# Designing a minibinder against a MerR family regulator

The target is a MerR family transcriptional regulator from Saccharopolyspora shandongensis.

Target sequence, possibly a single domain: MSEDLIPIGVAAQRCGLAVSALRYWEERGLIRSVRNGSGHRCYDPGQLRRIALVRILRDTCMFRLDEIAVVLRGDAPGQRWMDVVEQRLAAIRAEQERLARAERCLGPFLTCTRDHPAEECPCLRDEIDRQLDEGAWTSDPLWTEIA

Starting minibinder sequence: SSEAEEDAAYDAFLKMVREHGSEEMAEQVMQLTQDELLEVAKMYVEYMAEGGDVQEFVKFIFNKMAGILEKRRQ

Predicted structure:
């Protein structure tokens, strides 16, 4: 049973983390260590699994540490843990749309044959003139929809 | 022991990061090696023992950690 303790350095290596990250997660109350007979910081198997979970939530699911704390704690008065998941997912979807618009904007650039596209490209000039005439930057360039 | 003093320094610095630091600062801290973390933690303890202003230390240490991490990328 006491042989199940994993020193912090081994835990960090196994989970692909810096020791500093594990120390900070403990400061944030996400994980808890114990001291072995030599005074070294260690984790039992349950905490090692929690470290792996926090890593997944942070690195794959893109949660902030305060959001991870809510997910780990579960439902509380006035706060459902699923609300945090919904908000994170909505943020991910918004970023996906922003990146998709950027991709559509840039794709046509690769088909340009001009040496100096900023000065020579009629599509860029026409779109800039269109947006200036409308008085606000309220839409993506039209070529992102046509190309 | 010196390990106990080092642990206290780590704990004091990390508590300061939690209470006064930004998310960007926390990200820097989580990327430091254990030796780098000890270095900045000792600086914090010494600074506060001399009666320093924590907000000035946050500005200083943010830039120092950025430099440490940038140097490793080169």
């Amino acid at each position: 049973m006491s042989e199940d303790l994993i020193p912090i350095g081994v835990a960090a290596q196994r989970c692909g983390l810096a020791v500093s990250a594990l120390r900070y997660w403990e400061e944030r109350g996400l994980i808890r260590s114990v001291r072995n007979g030599s005074g070294h910081r260690c984790y039992d198997p349950g905490q090692l699994r929690r470290i792996a979970l926090v890593r997944i939530l942070r690195d794959t699911c893109m949660f902030r540490l305060d959001e991870i704390a809510v997910v780990l704690r579960g439902d509380a008065p006035g706060q459902r843990w699923m609300d945090v998941v919904e908000q994170r997912l909505a943020a991910i979807r918004a970023e996906q749309e922003r990146l998709a618009r950027a991709e559509r904007c840039l794709g046509p650039f690769l088909t340009c044959t001009r040496d100096h596209p900023a000065e020579e490209c009629p599509c860029l000039r026409d779109e800039i003139d269109r947006q200036l005439d409308e008085g606000a930057w309220t839409s993506d360039p039209l070529w992102t929809e046509i190309a | 022991s010196s390990e106990a003093e080092e642990d206290a320094a780590y704990d004091a610095f990390l508590k300061m990061v939690r209470e006064h630091g930004s998310e960007e600062m926390a990200e820097q801290v989580m990327q430091l090696t254990q030796d780098e973390l000890l270095e900045v933690a000792k600086m914090y303890v010494e600074y506060m023992a001399e009666g320093g202003d924590v907000q000035e230390f946050v500005k200083f240490i943010f830039n120092k950690m950025a430099g440490i991490l940038e140097k490793r990328r080169q």

All structures and binding outcomes here are computational predictions, not measurements.

## Design 1

What does D7->N/V29->M do to the starting binder?

Predicted affinity is far lower. Binder D7, in helix 1, forms salt bridges with target R23 and R35, while binder V29, in helix 2, only grazes target S20. The variant cannot be placed reliably on the target. Losing the charge that pairs with the arginines is a plausible cause, but the substitutions are not tested separately. The starting sequence remains the working design.

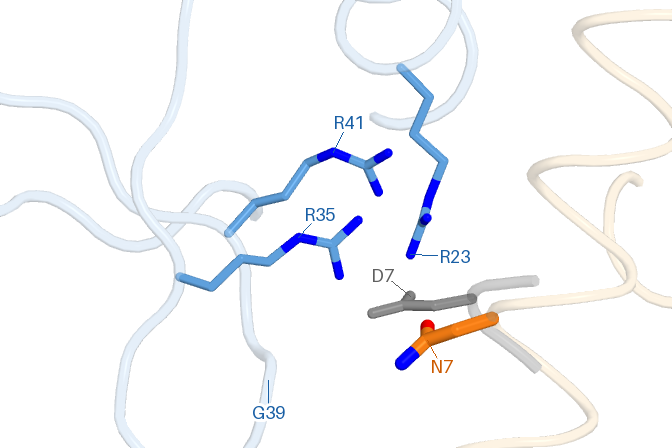
D7->N, with the old side chain in gray, the new one in orange, and target R23, R35, G39 and R41 in blue. These views use one predicted model apiece and draw its polar contacts as dashes; the discussion ignores those that don't recur across predictions.

## Design 2

How does the binder respond to L14->N?

Its predicted affinity is much lower. Binder L14, in helix 1, rests against target R23, Y24 and E27, and with asparagine no dependable complex emerges. Leucine can cover an aromatic ring and the carbon stems of charged side chains, which a small polar amide probably does poorly.

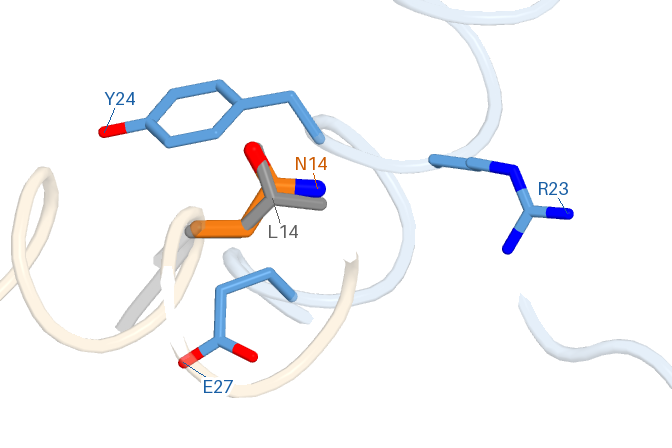
L14->N beside target R23, Y24 and E27.

## Design 3

What follows from exchanging one basic residue for another in R18->K?

Predicted affinity is about the same. At this helix 1 position, both side chains lie against target E27 and R28 and form a salt bridge with that glutamate. Lysine keeps the positive charge and a long stem, which appears sufficient. The working design retains R18.

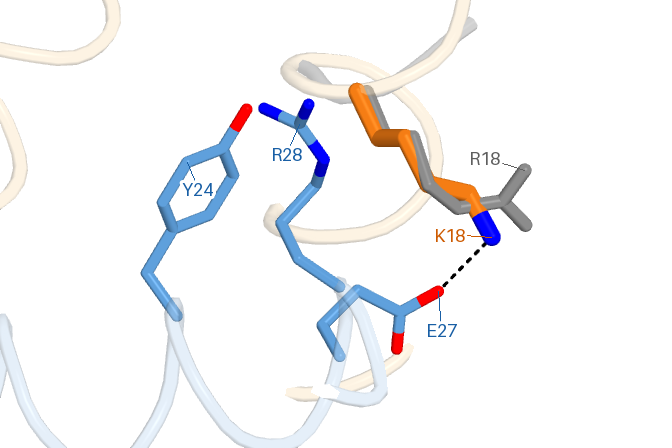
R18->K with target Y24, E27 and R28.

## Design 4

How does T33->E/Q55->K fare?

Predicted affinity is higher, and both substitutions enter the working design. Binder T33, in the loop between helices 2 and 3, has a backbone hydrogen bond to target S20, whereas the new glutamate only brushes that serine. Binder position 55, in helix 4, makes no lasting target contact before or after. These contacts do not explain the gain, and neither substitution can be credited alone.

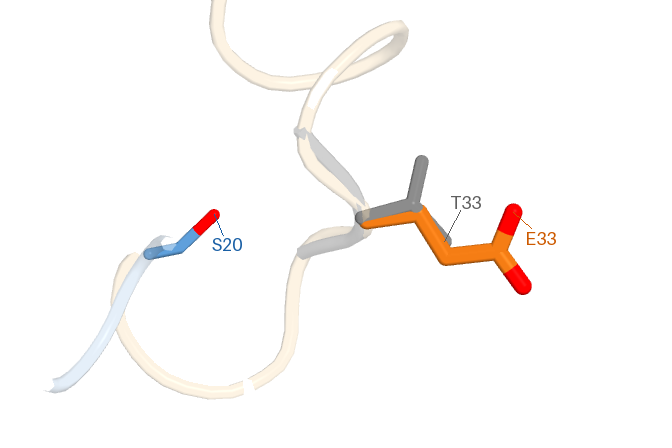
T33->E next to target S20.

## Design 5

What happens when E3->D shortens an acid early in helix 1?

The result is lower predicted affinity, so E3 stays. The binder's glutamate makes glancing contact with target H40, while aspartate, one methylene shorter, has no consistent partner. Lost reach may matter, as may aspartate's weaker tendency to form a helix, but so faint a contact settles little.

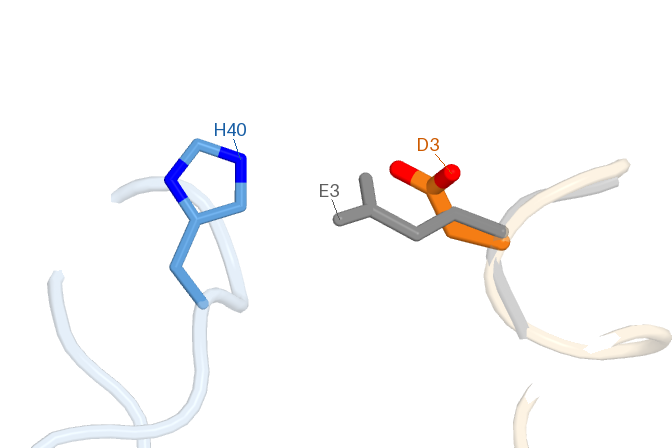
E3->D and target H40.

## Design 6

What is the effect of two tyrosines, L14->Y/R18->Y?

Predicted affinity is far lower, and neither is kept. Binder L14 and R18 together cover target R23, Y24, E27 and R28, and the variant has no well-defined binding mode. A ring might crowd position 14, and tyrosine at 18 cannot keep the salt bridge to target E27. Either could contribute.

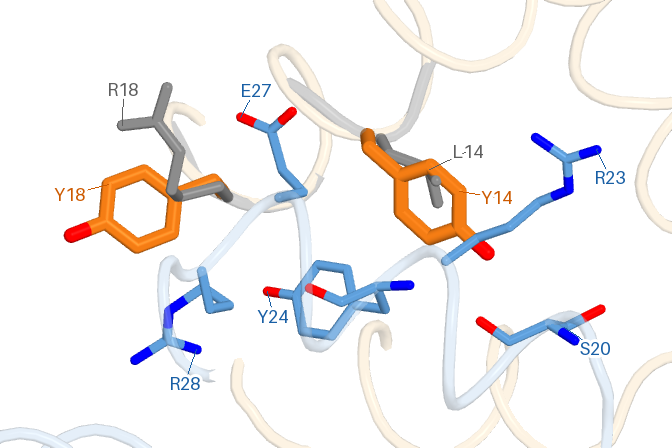
L14->Y/R18->Y laid onto the earlier design's pose, with target S20, R23, Y24, E27 and R28.

## Design 7

What does E27->A in the binder's helix 2 change?

It gives much lower predicted affinity and is set aside. Binder E27 forms a salt bridge with target R58, and with alanine the binder's placement becomes uncertain. Alanine has neither the reach nor the charge, so this lone substitution suggests that the ion pair is an important anchor.

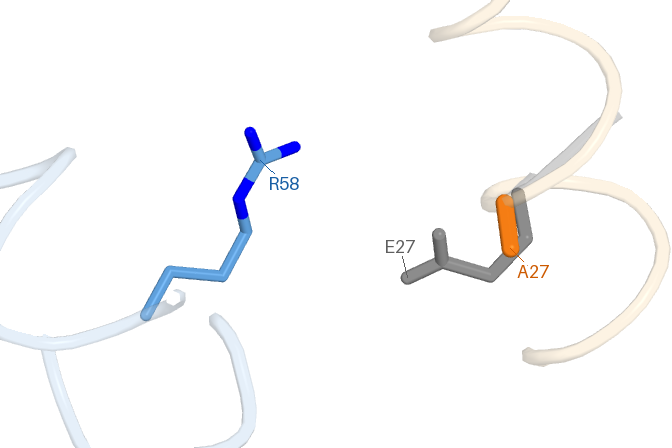
Binder E27->A with target R58.

## Design 8

How does Y10->W/Q34->N compare with the working design?

It is far lower in predicted affinity. Binder Y10, in helix 1, leans on target R23, and binder Q34, in helix 3, on target V19. The variant yields no trustworthy arrangement to compare. Tryptophan may be too bulky or asparagine too short, but their effects cannot be separated, and both are dropped.

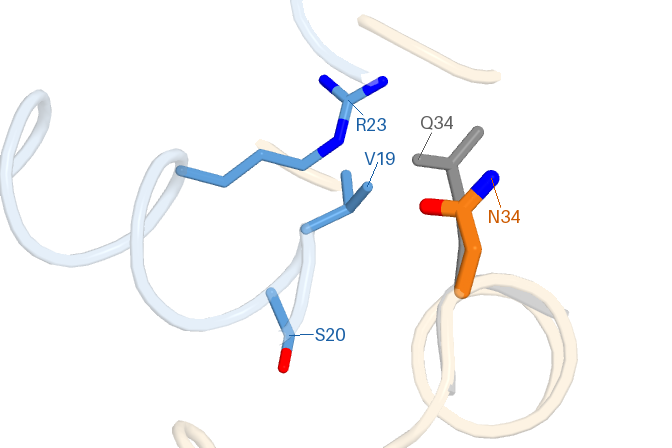
Q34->N near target V19, S20 and R23.

## Design 9

Where does D11->W/E33->S take the binder?

To much lower predicted affinity, leaving the working design unchanged. Binder D11, in helix 1, has a salt bridge to target R41, while binder E33 hardly meets target S20. The new complex is too uncertain to read. Trading a paired acid for a large neutral ring seems the likelier cause, though this pair cannot establish that.

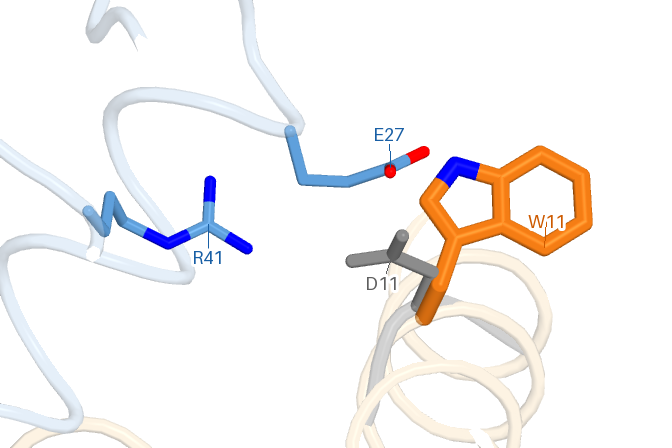
D11->W with target E27 and R41.

## Design 10

What comes of turning an acid into its amide with E23->Q?

Predicted affinity is lower, so E23 remains. This helix 2 glutamate only skims target R64 in the working design, whereas glutamine settles against it, so closeness of contact does not explain the result. The glutamate does form a salt bridge with that arginine in the starting complex, suggesting that its charge matters more than packing.

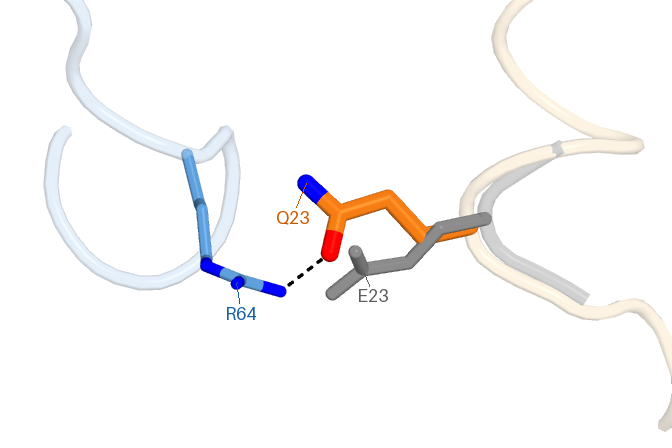
E23->Q beside target R64.

## Design 11

How do the similarly sized replacements in D11->N/L14->I perform?

Together they make predicted affinity far lower and are discarded. No reliable bound structure emerges. Asparagine lacks the charge that binder D11 offers target R41, and isoleucine, branching nearer the backbone, may fit target R23, Y24 and E27 less well than leucine. Each one's share of the loss is unknown.

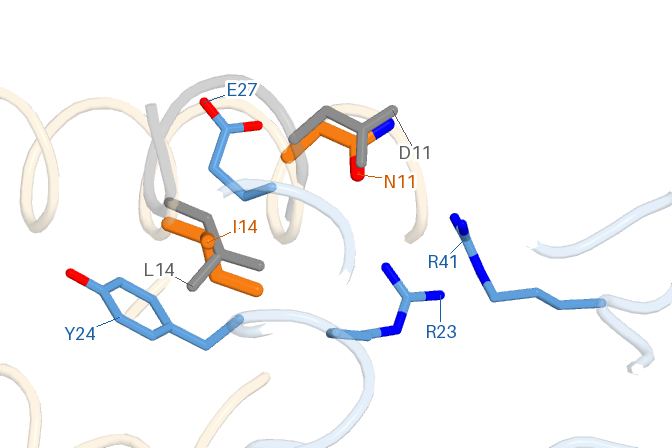
D11->N/L14->I with target R23, Y24, E27 and R41.

## Design 12

What does Q34->L do in helix 3?

Predicted affinity is higher, and L34 joins the working design. Both glutamine and leucine sit against target V19, but a nonpolar side chain is probably the better match for valine. Salt bridges also appear elsewhere, from binder D7 to target R41 and from binder D11 to target R23, so the benefit may include a better seating of helix 1.

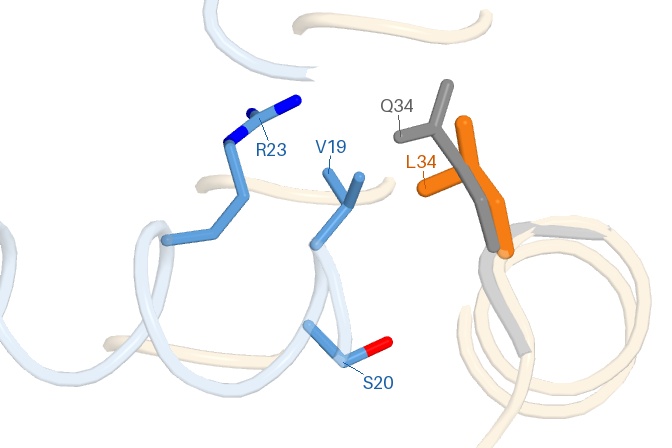
Q34->L near target V19, S20 and R23.

## Design 13

What results from rearranging charges with D11->K/L14->E?

Much lower predicted affinity results, and the working design stands. Binder D11 now pairs with target R23 and R41, and binder L14 still lies on target R23, Y24 and E27. The variant's position is unresolved, but lysine would face arginines and the new glutamate would approach target E27. Repulsion at either site is a reasonable inference.

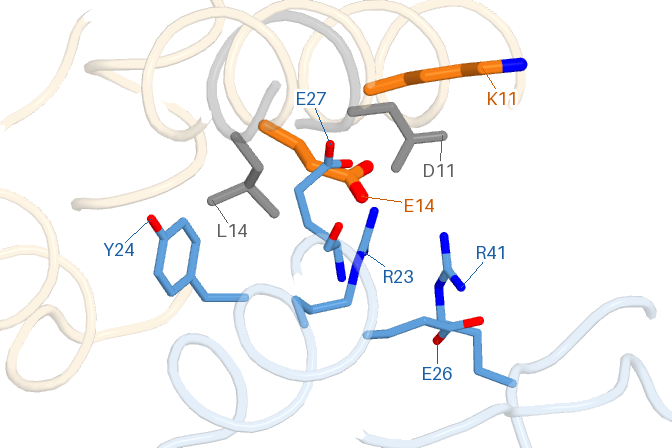
D11->K/L14->E laid onto the earlier design's pose, with target R23, Y24, E26, E27 and R41.

## Design 14

How does K15->R/E23->L turn out?

Predicted affinity is far lower, and neither substitution carries forward. In helix 1, binder R15 rests on target E27, which lysine scarcely reaches. Binder E23 here both contacts target R64 and forms a salt bridge with it, despite the like charge of target D66 nearby, whereas leucine only grazes the arginine. Losing that pairing would agree with design 10, although K15->R may contribute.

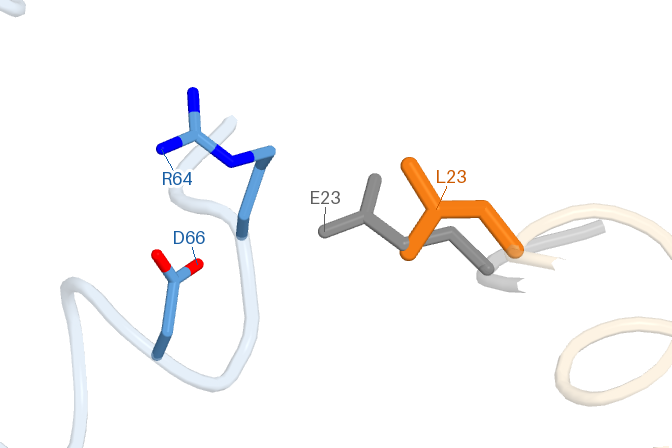
E23->L with target R64 and D66.

## Design 15

What about the combination V17->Y/E23->L?

This too has far lower predicted affinity and is dropped. Binder V17, in helix 1, nestles against target Y24, and binder E23 pairs with target R64. The variant has no convincing placement. Tyrosine might crowd the target's ring, but E23->L also removes a charge, so V17->Y cannot be judged alone.

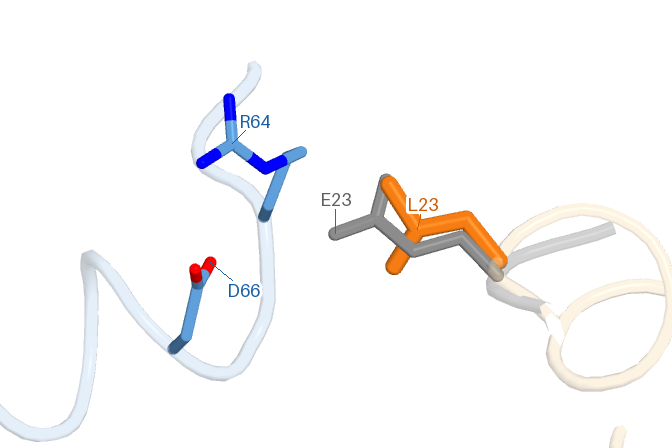
E23->L laid onto the earlier design's pose, with target R64 and D66.

## Design 16

What happens when Y10->I replaces a ring with a branched chain?

Predicted affinity comes out higher, and the working design takes I10. Like tyrosine, isoleucine lies against target R23, and binder D7 gains a backbone hydrogen bond to the same arginine. The smaller nonpolar side chain may cover the arginine's stem while letting helix 1 settle more favorably.

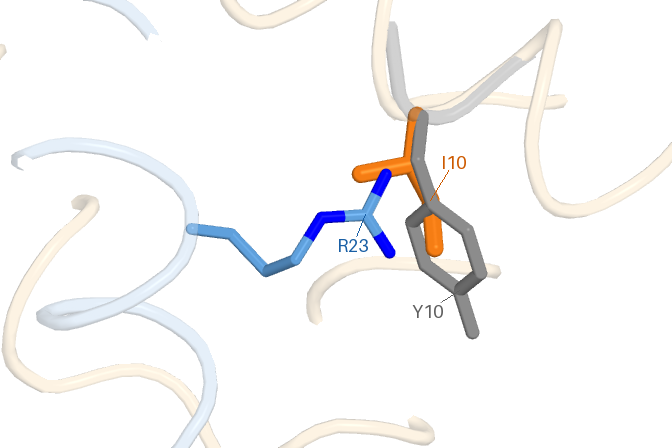
Y10->I beside target R23.

## Design 17

How does the loop substitution E33->Y affect the binder?

It leaves predicted affinity much lower, so E33 stays. The glutamate has only marginal contact with target S20, and the tyrosine variant cannot be positioned with confidence. That contact does not account for so large a loss, though a bulky ring might disturb the loop.

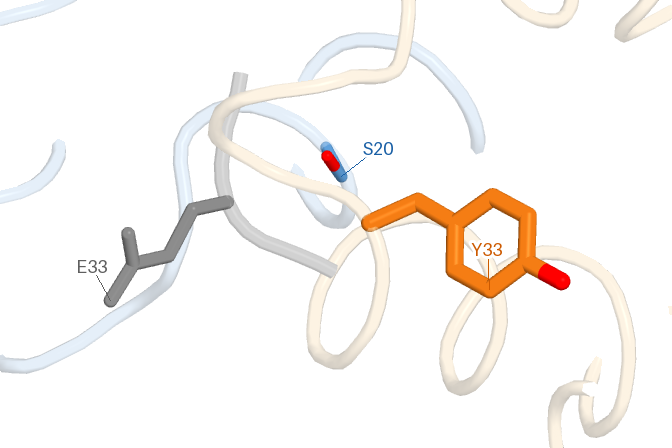
E33->Y laid onto the earlier design's pose, with target S20.

## Design 18

What is the outcome of R18->H/E33->S?

Predicted affinity is essentially unchanged, and the working design stays as it is. Binder H18 still lies against target E27 and R28, with hydrogen bonds to both in place of arginine's salt bridge. Binder S33 recovers the backbone hydrogen bond to target S20 seen with threonine. The substitutions could each be neutral or could offset one another.

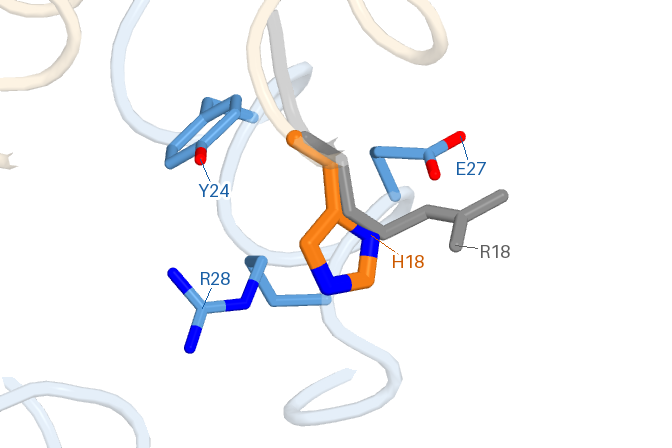
R18->H with target Y24, E27 and R28.

## Design 19

What does R18->H do by itself?

Predicted affinity is again about level, and R18 is retained. Histidine keeps the packing on target E27 and R28, and its hydrogen bonds to both apparently compensate for the lost salt bridge. Comparison with design 18 suggests that E33->S is also roughly neutral, so binder position 33 seems not to need a charge.

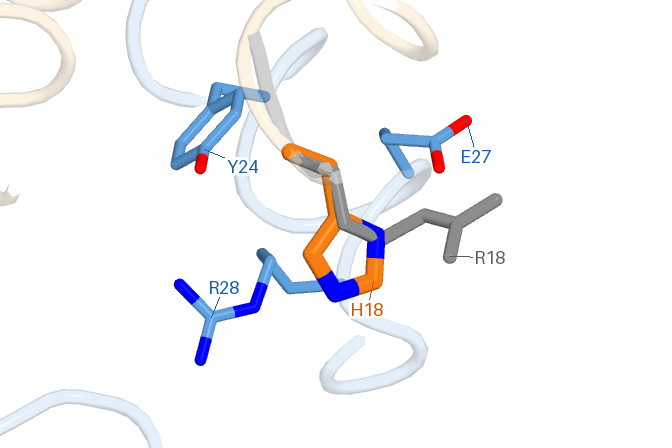
R18->H alone, with target Y24, E27 and R28.

## The final design

The best overall is design 16, which carries Y10->I/T33->E/Q34->L/Q55->K. Its predicted affinity is far higher than that of the starting binder, and its interface is modelled with confidence.

Final sequence: SSEAEEDAAIDAFLKMVREHGSEEMAEQVMQLELDELLEVAKMYVEYMAEGGDVKEFVKFIFNKMAGILEKRRQ

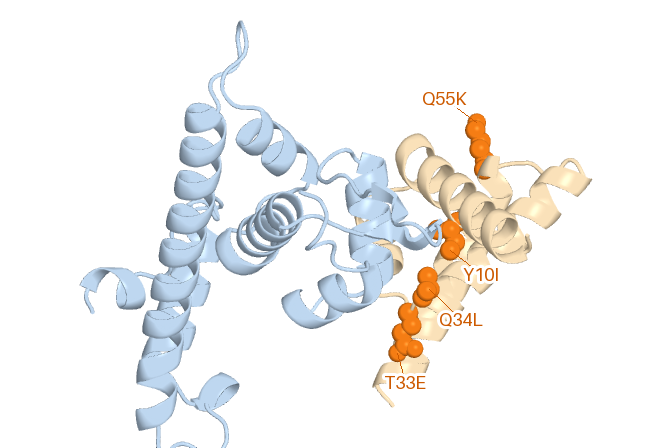
The whole final complex, with the target in pale blue, the binder in pale orange and side chains that differ from the start as orange spheres.

## What this target wants from a binder

The predictions favor acids facing the target's arginines. Binder D7 pairs with target R23, R35 and R41, binder D11 with target R23 and R41, binder E23 with target R64, and binder E27 with target R58. Single substitutions support the two glutamates, while the evidence for the aspartates comes from paired changes.

Between these charges, the predictions favor moderately sized nonpolar side chains: binder I10 on target R23, binder L14 on target R23, Y24 and E27, and binder L34 near target V19, although that last contact is not a steady feature of the final model. Binder V17, A26 and M30 gather around target Y24, with the methionine also reaching target A21 and L65. Binder L37 and a backbone hydrogen bond from L32 engage target S20. These supporting positions are not tested individually.

Binder position 18 accepts arginine, lysine or histidine, each able to make a polar contact with target E27, and position 33 accepts glutamate or serine. The predictions argue against neutralizing the paired acids, shortening binder E3, or placing asparagine at 14 or tyrosine at 33. Every design that introduces tyrosine or tryptophan has far lower predicted affinity, though most also carry a second substitution.